Substitutions in a minibinder against a helical surface of PasA

The target is the PasA protein from Halopseudomonas formosensis, and the binder is a 63-residue minibinder.

Target sequence: MADELYTRTNQALAFARLALGEWQQAAAATEIGAATRVAYHREHTVFHLYRGLLWLIQEVAEGYRWTLTGTQSVEQLLRAEQIERFPGPELAELAQLMQRSDSWVAGILSAWQQLQAPPARAGAAAGALIVGGAATPSWGLAEADAALASLRAQVERYRQNLQEW
Starting binder sequence: MKKREEIYREFEEAARSGGADEIFDAYRKARREIKKDSGMNKREIARELMKIYFRVKREQAAQ

Predicted structure:
């Protein structure tokens, strides 16, 4: 349903913005437990950004009246086979961005995959394995903020393009 | 109104030389012009224009 997909995309963007705001506040905090709250809000930010991207893909498919089948994975929906089967400039652009390691799409997907992996802390001694941002090319507040802005801009652009039909 | 072949040629030129935003704008322009002059639906127009896009990108990747 087009209205349901529109609502789900908007909701994901709103939840990502809220989670990012809470992340920013937790990152500025100095009390005990601040680091746990940072991790908590970071995970929610990544989750909602990933789902926002998923729903954007579904909105585009609905705009073309394509029936995408069999997956809830952004990576699978943007595979070359799918892009050739459902050819449009929107999904082709997203697929191109997914292939570029410095893109906001690749960043969201990498951060999402990191959440699926066992935590690095599980085998680590405290602190000694955590070297500022250099040892982890970490996807932090700046990257998440830019990704949210990029996703929102993409949603606006693709909706405009789809409405011109 | 432009002929269909001219519309395709203009889109192809944009696909060869443009950045992502320029290609997207050219796609929308071509789509509007084709829609005015034909009974093609959204999927048919997308299929035609994306054939050109993918051909251009394959040619550029082979360079």
């Amino acid at each position: 349903m087009a209205d349901e997909l529109y609502t789900r995309t908007n909701q994901a963007l709103a939840f990502a913005r809220l989670a990012l705001g809470e992340w920013q506040q937790a990152a500025a905090a100095t009390e005990i437990g601040a680091a746990t709250r940072v991790a908590y809000h970071r995970e929610h930010t990544v989750f909602h950004l990933y789902r926002g991207l998923l729903w954007l893909i579904q909105e585009v498919a609905e705009g073309y009246r394509w029936t995408l089948t069999g997956t809830q994975s952004v990576e699978q929906l943007l595979r070359a086979e799918q892009i050739e089967r459902f050819p449009g400039p929107e999904l082709a652009e997203l697929a191109q961005l997914m292939q570029r390691s410095d893109s906001w799409v690749a960043g969201i997907l990498s951060a999402w995959q990191q959440l699926q992996a066992p935590p690095a802390r599980a085998g680590a001694a405290a602190g000694a394995l955590i070297v500022g941002g250099a040892a982890t090319p970490s996807w932090g507040l700046a990257e998440a903020d830019a990704a949210l802005a990029s996703l929102r801009a993409q949603v606006e652009r693709y909706r405009q393009n789809l409405q011109e039909w | 109104m432009k002929k269909r072949e001219e519309i395709y040629r203009e889109f192809e030129e944009a696909a060869r030389s443009g950045g992502a935003d320029e290609i997207f704008d050219a796609y929308r322009k071509a789509r509007r012009e084709i829609k005015k002059d034909s009974g093609m639906n959204k999927r048919e127009i997308a299929r035609e224009l994306m054939k050109i896009y993918f051909r251009v990108k394959r040619e550029q990747a082979a360079q």

Every structure and every binding outcome described here is a computer prediction, and none has been measured. Each design alters the best design so far. If its predicted binding improves, its substitutions are carried forward; otherwise the next design starts from the same binder as before.

The site on the target is mostly helical. One stretch runs from I83 to L97, another from R157 to E164, and G63, Y64, R100 and W165 lie at the edges. It mixes greasy surface (P87, P89, A92, W165) with charged and polar groups (E90, E93, R157, N161, E164). The binder meets it with helices 2 and 3. At the start, F24 of the binder packs against P89, E90, Y158 and N161, R31 pairs with E164, and M50 rests on P87, G88 and P89.

The first design carries A20→P. A20 sits at the beginning of helix 2 and makes only slight contact with E93 of the target. For the A20→P variant, we'd expect binding to be much stronger than that of the starting design. P20 packs against Q96 and R100, and K35 of the binder gains contact with W165. A likely reason is that proline is rigid and well tolerated in the first turn of a helix. P20 is carried forward.

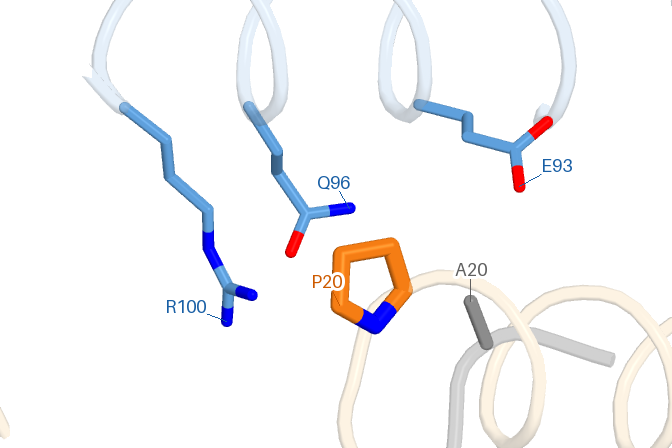
Close-up of A20→P near E93, Q96 and R100 of the target, with the old side chain in gray, the new one in orange and the target's residues in blue. These views use one predicted model apiece and draw its polar contacts as dashes; the discussion ignores those that don't recur across predictions.

The next design joins P20→Y + R43→Y. P20 touches Q96 and R100, while R43, early in helix 3, packs on Y64 and hydrogen-bonds to its backbone. In terms of predicted binding, P20→Y + R43→Y is a large step backward from the best design so far. Y20 actually gains contacts, with hydrogen bonds to Q96 and the backbone of A92, but Y43 keeps only packing, on Y64 and R65. K42 also loses its contacts with G63 and Y64. The lost polar contacts may matter, though the two substitutions cannot be separated.

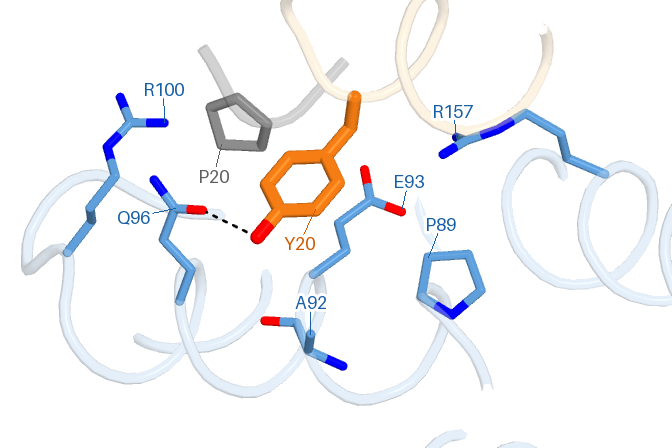
Close-up of P20→Y with P89, A92, E93, Q96, R100 and R157 of the target.

K42→L changes a residue at the start of helix 3. K42 hydrogen-bonds to the backbone of G63 and L162 and packs on Y64 and W165. If K42→L is applied to this binder, predicted binding will go down. L42 still packs on Y64 and W165 but cannot form the hydrogen bonds, which is a plausible reason in this version of the binder.

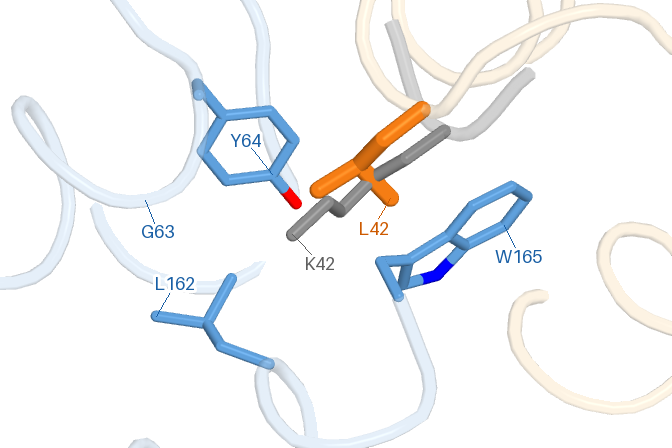
Close-up of K42→L with G63, Y64, L162 and W165 of the target.

P20→Y + D21→N changes two neighbors at the start of helix 2. P20 packs on Q96 and R100; D21 forms a salt bridge with R157 but also lies close to E93, which has the same charge. For this variant, we'd expect binding to be much weaker than that of the best design so far. The model settles on no reliable placement, so no new contacts can be read. Asparagine has no charge to pair with R157, but the pair does not show how much that costs.

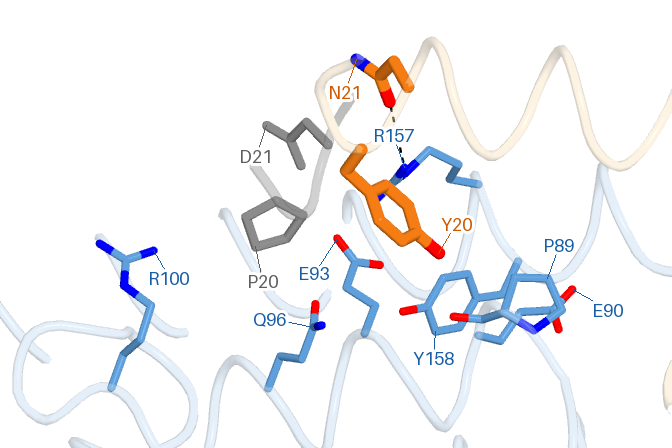
Close-up of P20→Y + D21→N with P89, E90, E93, Q96, R100, R157 and Y158 of the target.

M50→Q + K57→S alters helix 3 in its middle and toward its end. M50 packs on P87, G88 and P89, while K57 only grazes Q96. In terms of predicted binding, M50→Q + K57→S is a large step backward from the best design so far. Again the predicted placement is unreliable. A polar glutamine probably suits this proline-rich patch less well than methionine, though the share of each substitution is unknown.

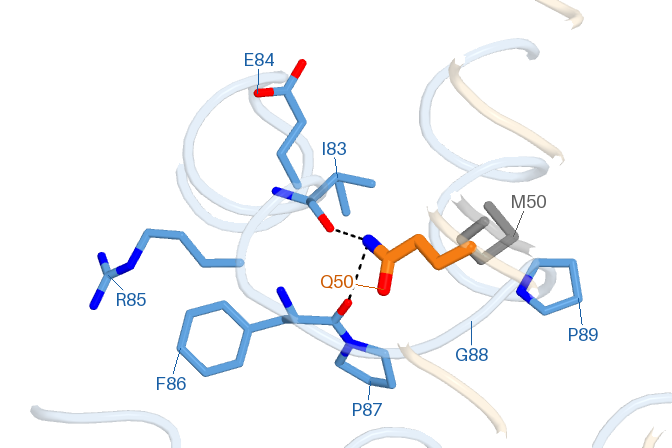
Close-up of M50→Q with I83, E84, R85, F86, P87, G88 and P89 of the target.

R31→H falls in the middle of helix 2. R31 is richly connected: it pairs with E164, hydrogen-bonds to N161 and to the backbone of N161 and E164, and packs on N161 and W165. If R31→H is applied to the binder, predicted binding will go up. H31 keeps only W165. Y27 and R28 now pack on W165 too, and R28 hydrogen-bonds to N161, but D21 loses its salt bridge with R157. These contacts do not explain the gain. H31 is carried forward.

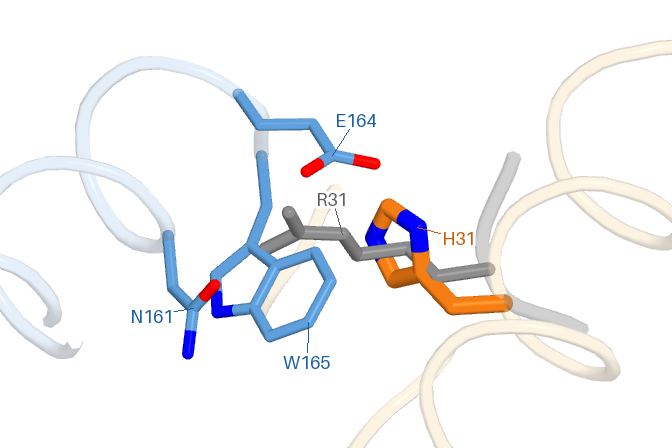
Close-up of R31→H with N161, E164 and W165 of the target.

A46→G sits in helix 3, where A46 lies lightly against Y64, P87 and G88. For the A46→G variant, we'd expect binding to be much weaker than that of the best design so far. G46 has no steady contact, and its helix neighbors lose some of theirs: K42 with G63, R43 with Y64, and M50 with P89. Glycine tends to loosen helices, which may be the cause.

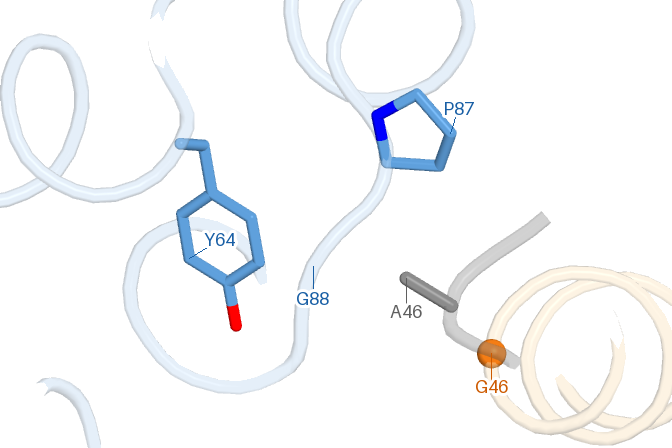
Close-up of A46→G with Y64, P87 and G88 of the target.

H31→A + Y53→F touches both helices. H31 packs on W165; Y53, in helix 3, packs on A92 and Q96 and hydrogen-bonds to Q96. In terms of binding, H31→A + Y53→F is a predicted improvement over the best design so far. A31 still reaches W165, and F53 keeps its packing without the hydrogen bond. K35 now packs on W165 and hydrogen-bonds to the backbone of E164, perhaps because the smaller A31 leaves it room. Both substitutions are carried forward, their separate effects unknown.

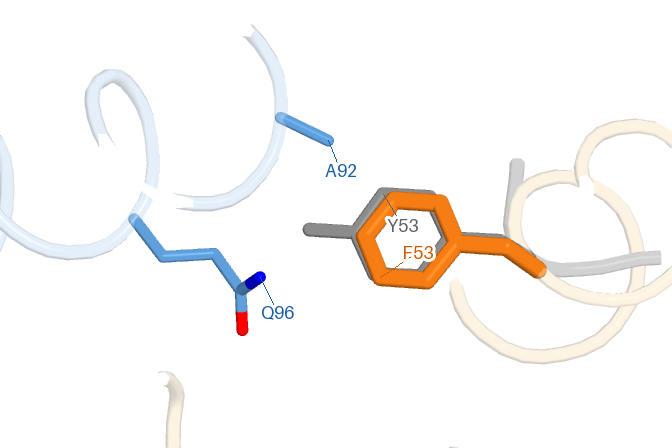
Close-up of Y53→F with A92 and Q96 of the target.

M50→Y + F53→I changes two helix 3 residues. M50 packs on P87 and G88, and F53 on A92 and Q96. If M50→Y + F53→I is applied to the binder, predicted binding will drop sharply. Y50 spreads over P87, G88, P89 and A92, but I53 makes no steady contact, and P20 loses Q96, L97 and R100. Isoleucine lacks the broad ring of phenylalanine, a possible reason, although the larger Y50 may share the blame.

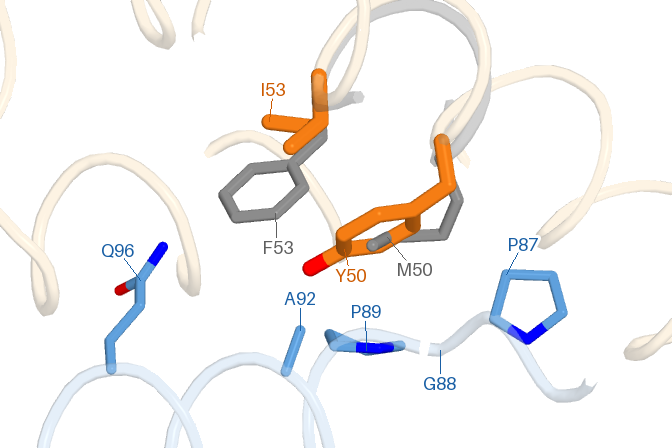
Close-up of M50→Y + F53→I with P87, G88, P89, A92 and Q96 of the target.

Y27→H + K42→L pairs a helix 2 residue with the start of helix 3. Y27 packs on P89; K42 hydrogen-bonds to the backbone of G63 and packs on Y64 and W165. For this variant, we'd expect binding to be stronger than that of the best design so far. H27 keeps P89, and L42 keeps Y64 and W165. The contacts do not explain the gain. K42→L alone is predicted to weaken an earlier binder, so either Y27→H helps or the changed surroundings now suit leucine. Both are carried forward.

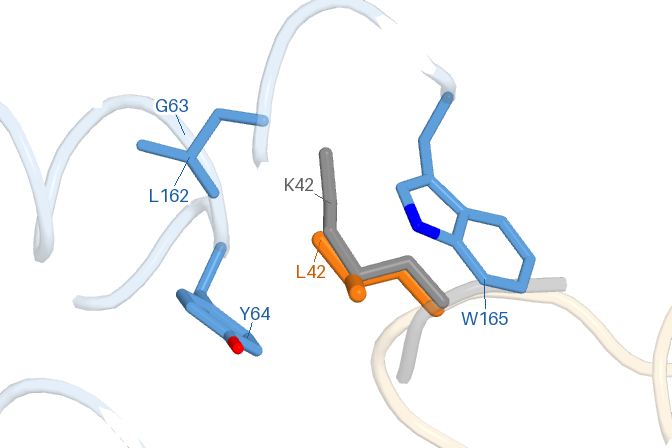
Close-up of K42→L, from the design that also carries Y27→H, with G63, Y64, L162 and W165 of the target.

A46→I returns to the spot where alanine lies lightly against Y64, P87 and G88. In terms of predicted binding, A46→I is a step backward from the best design so far. I46 packs on Y64, but L42 loses that residue, and K35 loses both W165 and its hydrogen bond to the backbone of E164. The added bulk probably crowds a close approach between helix 3 and the target.

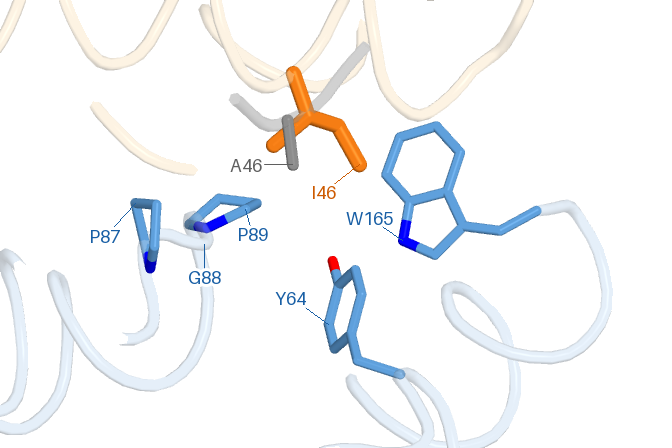
Close-up of A46→I with Y64, P87, G88, P89 and W165 of the target.

K35→E + F53→A removes a positive charge near the end of helix 2 and a ring from helix 3. K35 packs on W165 and hydrogen-bonds to the backbone of E164; F53 packs on A92 and Q96. If K35→E + F53→A is applied to the binder, predicted binding will fall a long way. No reliable placement emerges. Glutamate would bring a negative charge close to E164, a likely problem, but the loss of the ring cannot be ruled out.

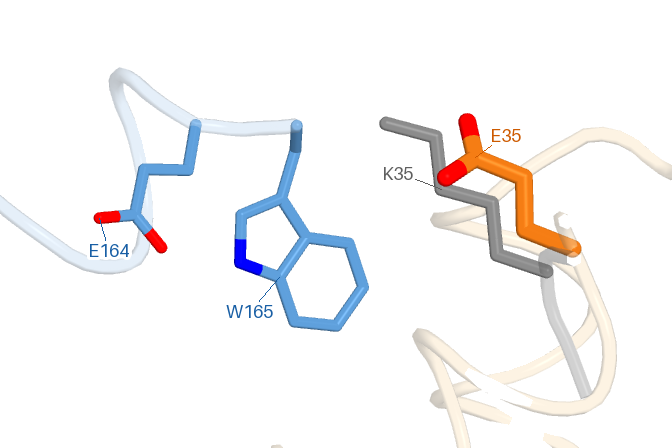
Close-up of K35→E with E164 and W165 of the target.

R28→H lies in helix 2, where R28 packs on N161, hydrogen-bonds to it and forms a salt bridge with E164. For the R28→H variant, we'd expect binding to be about on par with that of the best design so far. H28 still packs on N161 and hydrogen-bonds to E164. Histidine, also polar, seems to replace enough of what arginine does here.

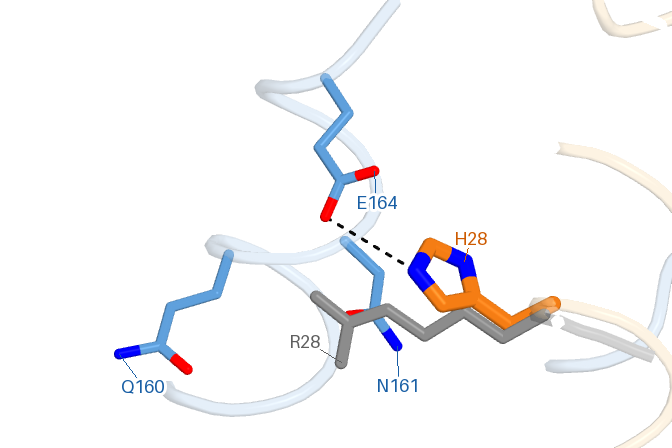
Close-up of R28→H with Q160, N161 and E164 of the target.

R32→W + R43→F replaces two arginines with aromatic residues. R32, in helix 2, forms a salt bridge with E164; R43 packs on Y64 and hydrogen-bonds to its backbone. In terms of predicted binding, R32→W + R43→F is a step backward from the best design so far. W32 finds no steady contact, while F43 packs on Y64 and R65. Neither new side chain can replace the polar contact it removes, a reasonable explanation for the pair.

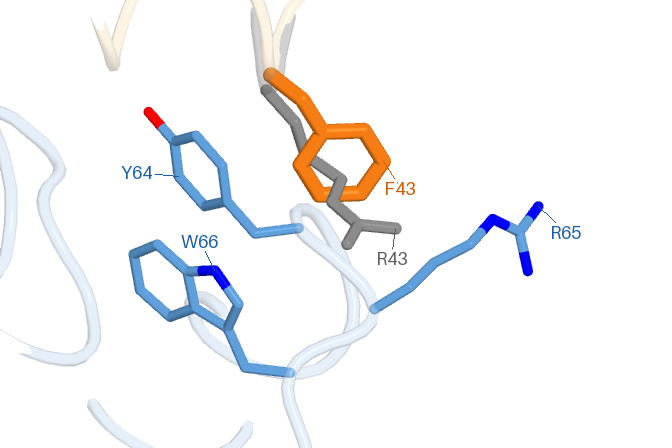
Close-up of R43→F with Y64, R65 and W66 of the target.

F24→Y + L42→K changes a central helix 2 residue and restores the original lysine in helix 3. F24 packs on P89, E90, E93, R157, Y158 and N161; L42 packs on Y64 and W165. If F24→Y + L42→K is applied to the binder, predicted binding will stay roughly flat. Y24 keeps all those contacts except N161, and K42 regains its hydrogen bond to the backbone of G63. Tyrosine retains the aromatic ring, which may be why it is tolerated, though opposing effects could also cancel.

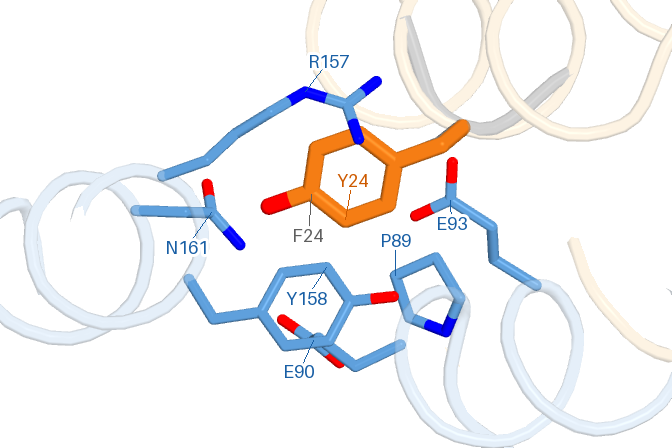
Close-up of F24→Y with P89, E90, E93, R157, Y158 and N161 of the target.

L42→I + A46→E changes two residues one helical turn apart. L42 packs on Y64 and W165, and A46 lies lightly against Y64, P87 and G88. For this variant, we'd expect binding to be much weaker than that of the best design so far. The model gives no reliable placement. A large, charged glutamate is a plausible misfit beside Y64 and P87, but the pair does not isolate it.

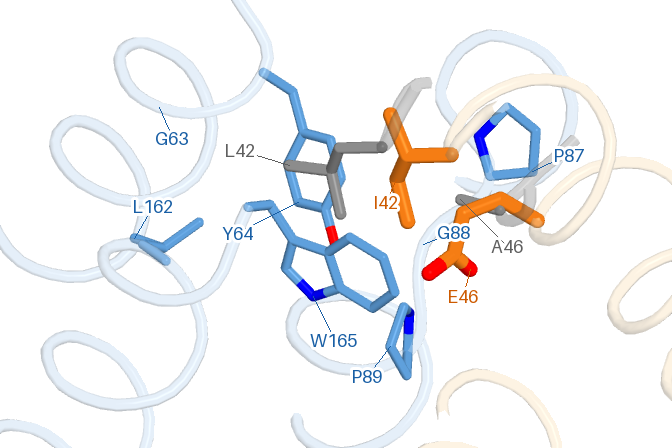
Close-up of L42→I + A46→E with G63, Y64, P87, G88, P89, L162 and W165 of the target.

F24→Q changes the same central residue, F24, with its packing on P89, E90, E93, R157, Y158 and N161. In terms of predicted binding, F24→Q is a large step backward from the best design so far. No reliable placement remains. Glutamine has no aromatic ring and is more polar, so it probably cannot replace the packing of phenylalanine.

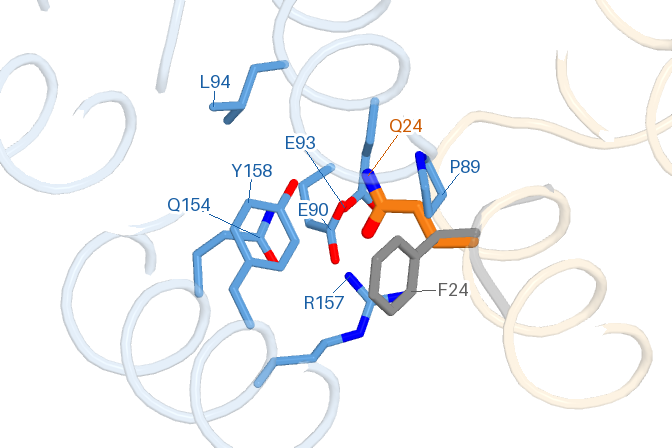
Close-up of F24→Q, laid onto the earlier design's pose, with P89, E90, E93, L94, Q154, R157 and Y158 of the target.

The best design overall is the one that gained Y27→H + K42→L. Relative to the start it carries A20→P, Y27→H, R31→A, K42→L and Y53→F, and its predicted binding is far stronger.

Final binder sequence: MKKREEIYREFEEAARSGGPDEIFDAHRKAAREIKKDSGMNLREIARELMKIFFRVKREQAAQ

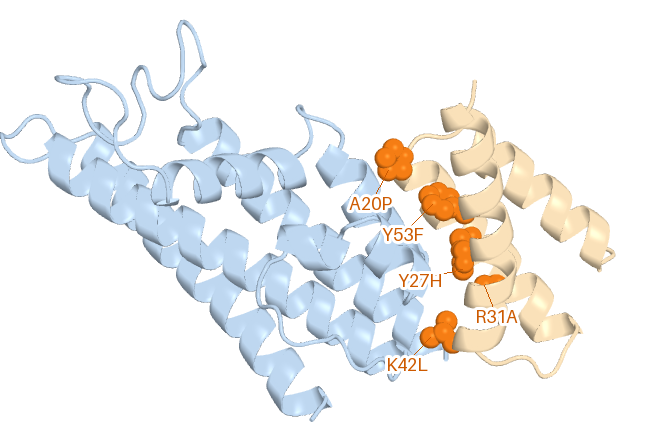
The whole final complex, with the target in pale blue, the binder in pale orange and the side chains that differ from the start as orange spheres.

Taken together, the predictions favor a binder with an aromatic residue at position 24, set among P89, E90, E93, R157 and Y158 of the target. Phenylalanine serves, tyrosine appears tolerated, and glutamine does not. Position 20 favors proline over alanine; tyrosine there does badly in both designs that include it, though never alone. Position 46 favors alanine: glycine and isoleucine each weaken predicted binding, and glutamate fails as part of a pair.

Around N161 and E164, polar or positive side chains suit the binder. Position 28 accepts arginine or histidine, while lysine at 35 and arginine at 32 and 43 belong to the best design, and the pairs that replace them do worse. Position 31 is the exception, since giving up arginine there is predicted to help. Methionine at 50, over P87 and G88, and phenylalanine at 53, over A92 and Q96, look best kept, although their replacements are tested only in pairs. Position 42 depends on its surroundings, with lysine and leucine both workable. The main things to avoid are polar replacements in the greasy contacts, extra bulk or flexibility at 46, and negative charge near E164.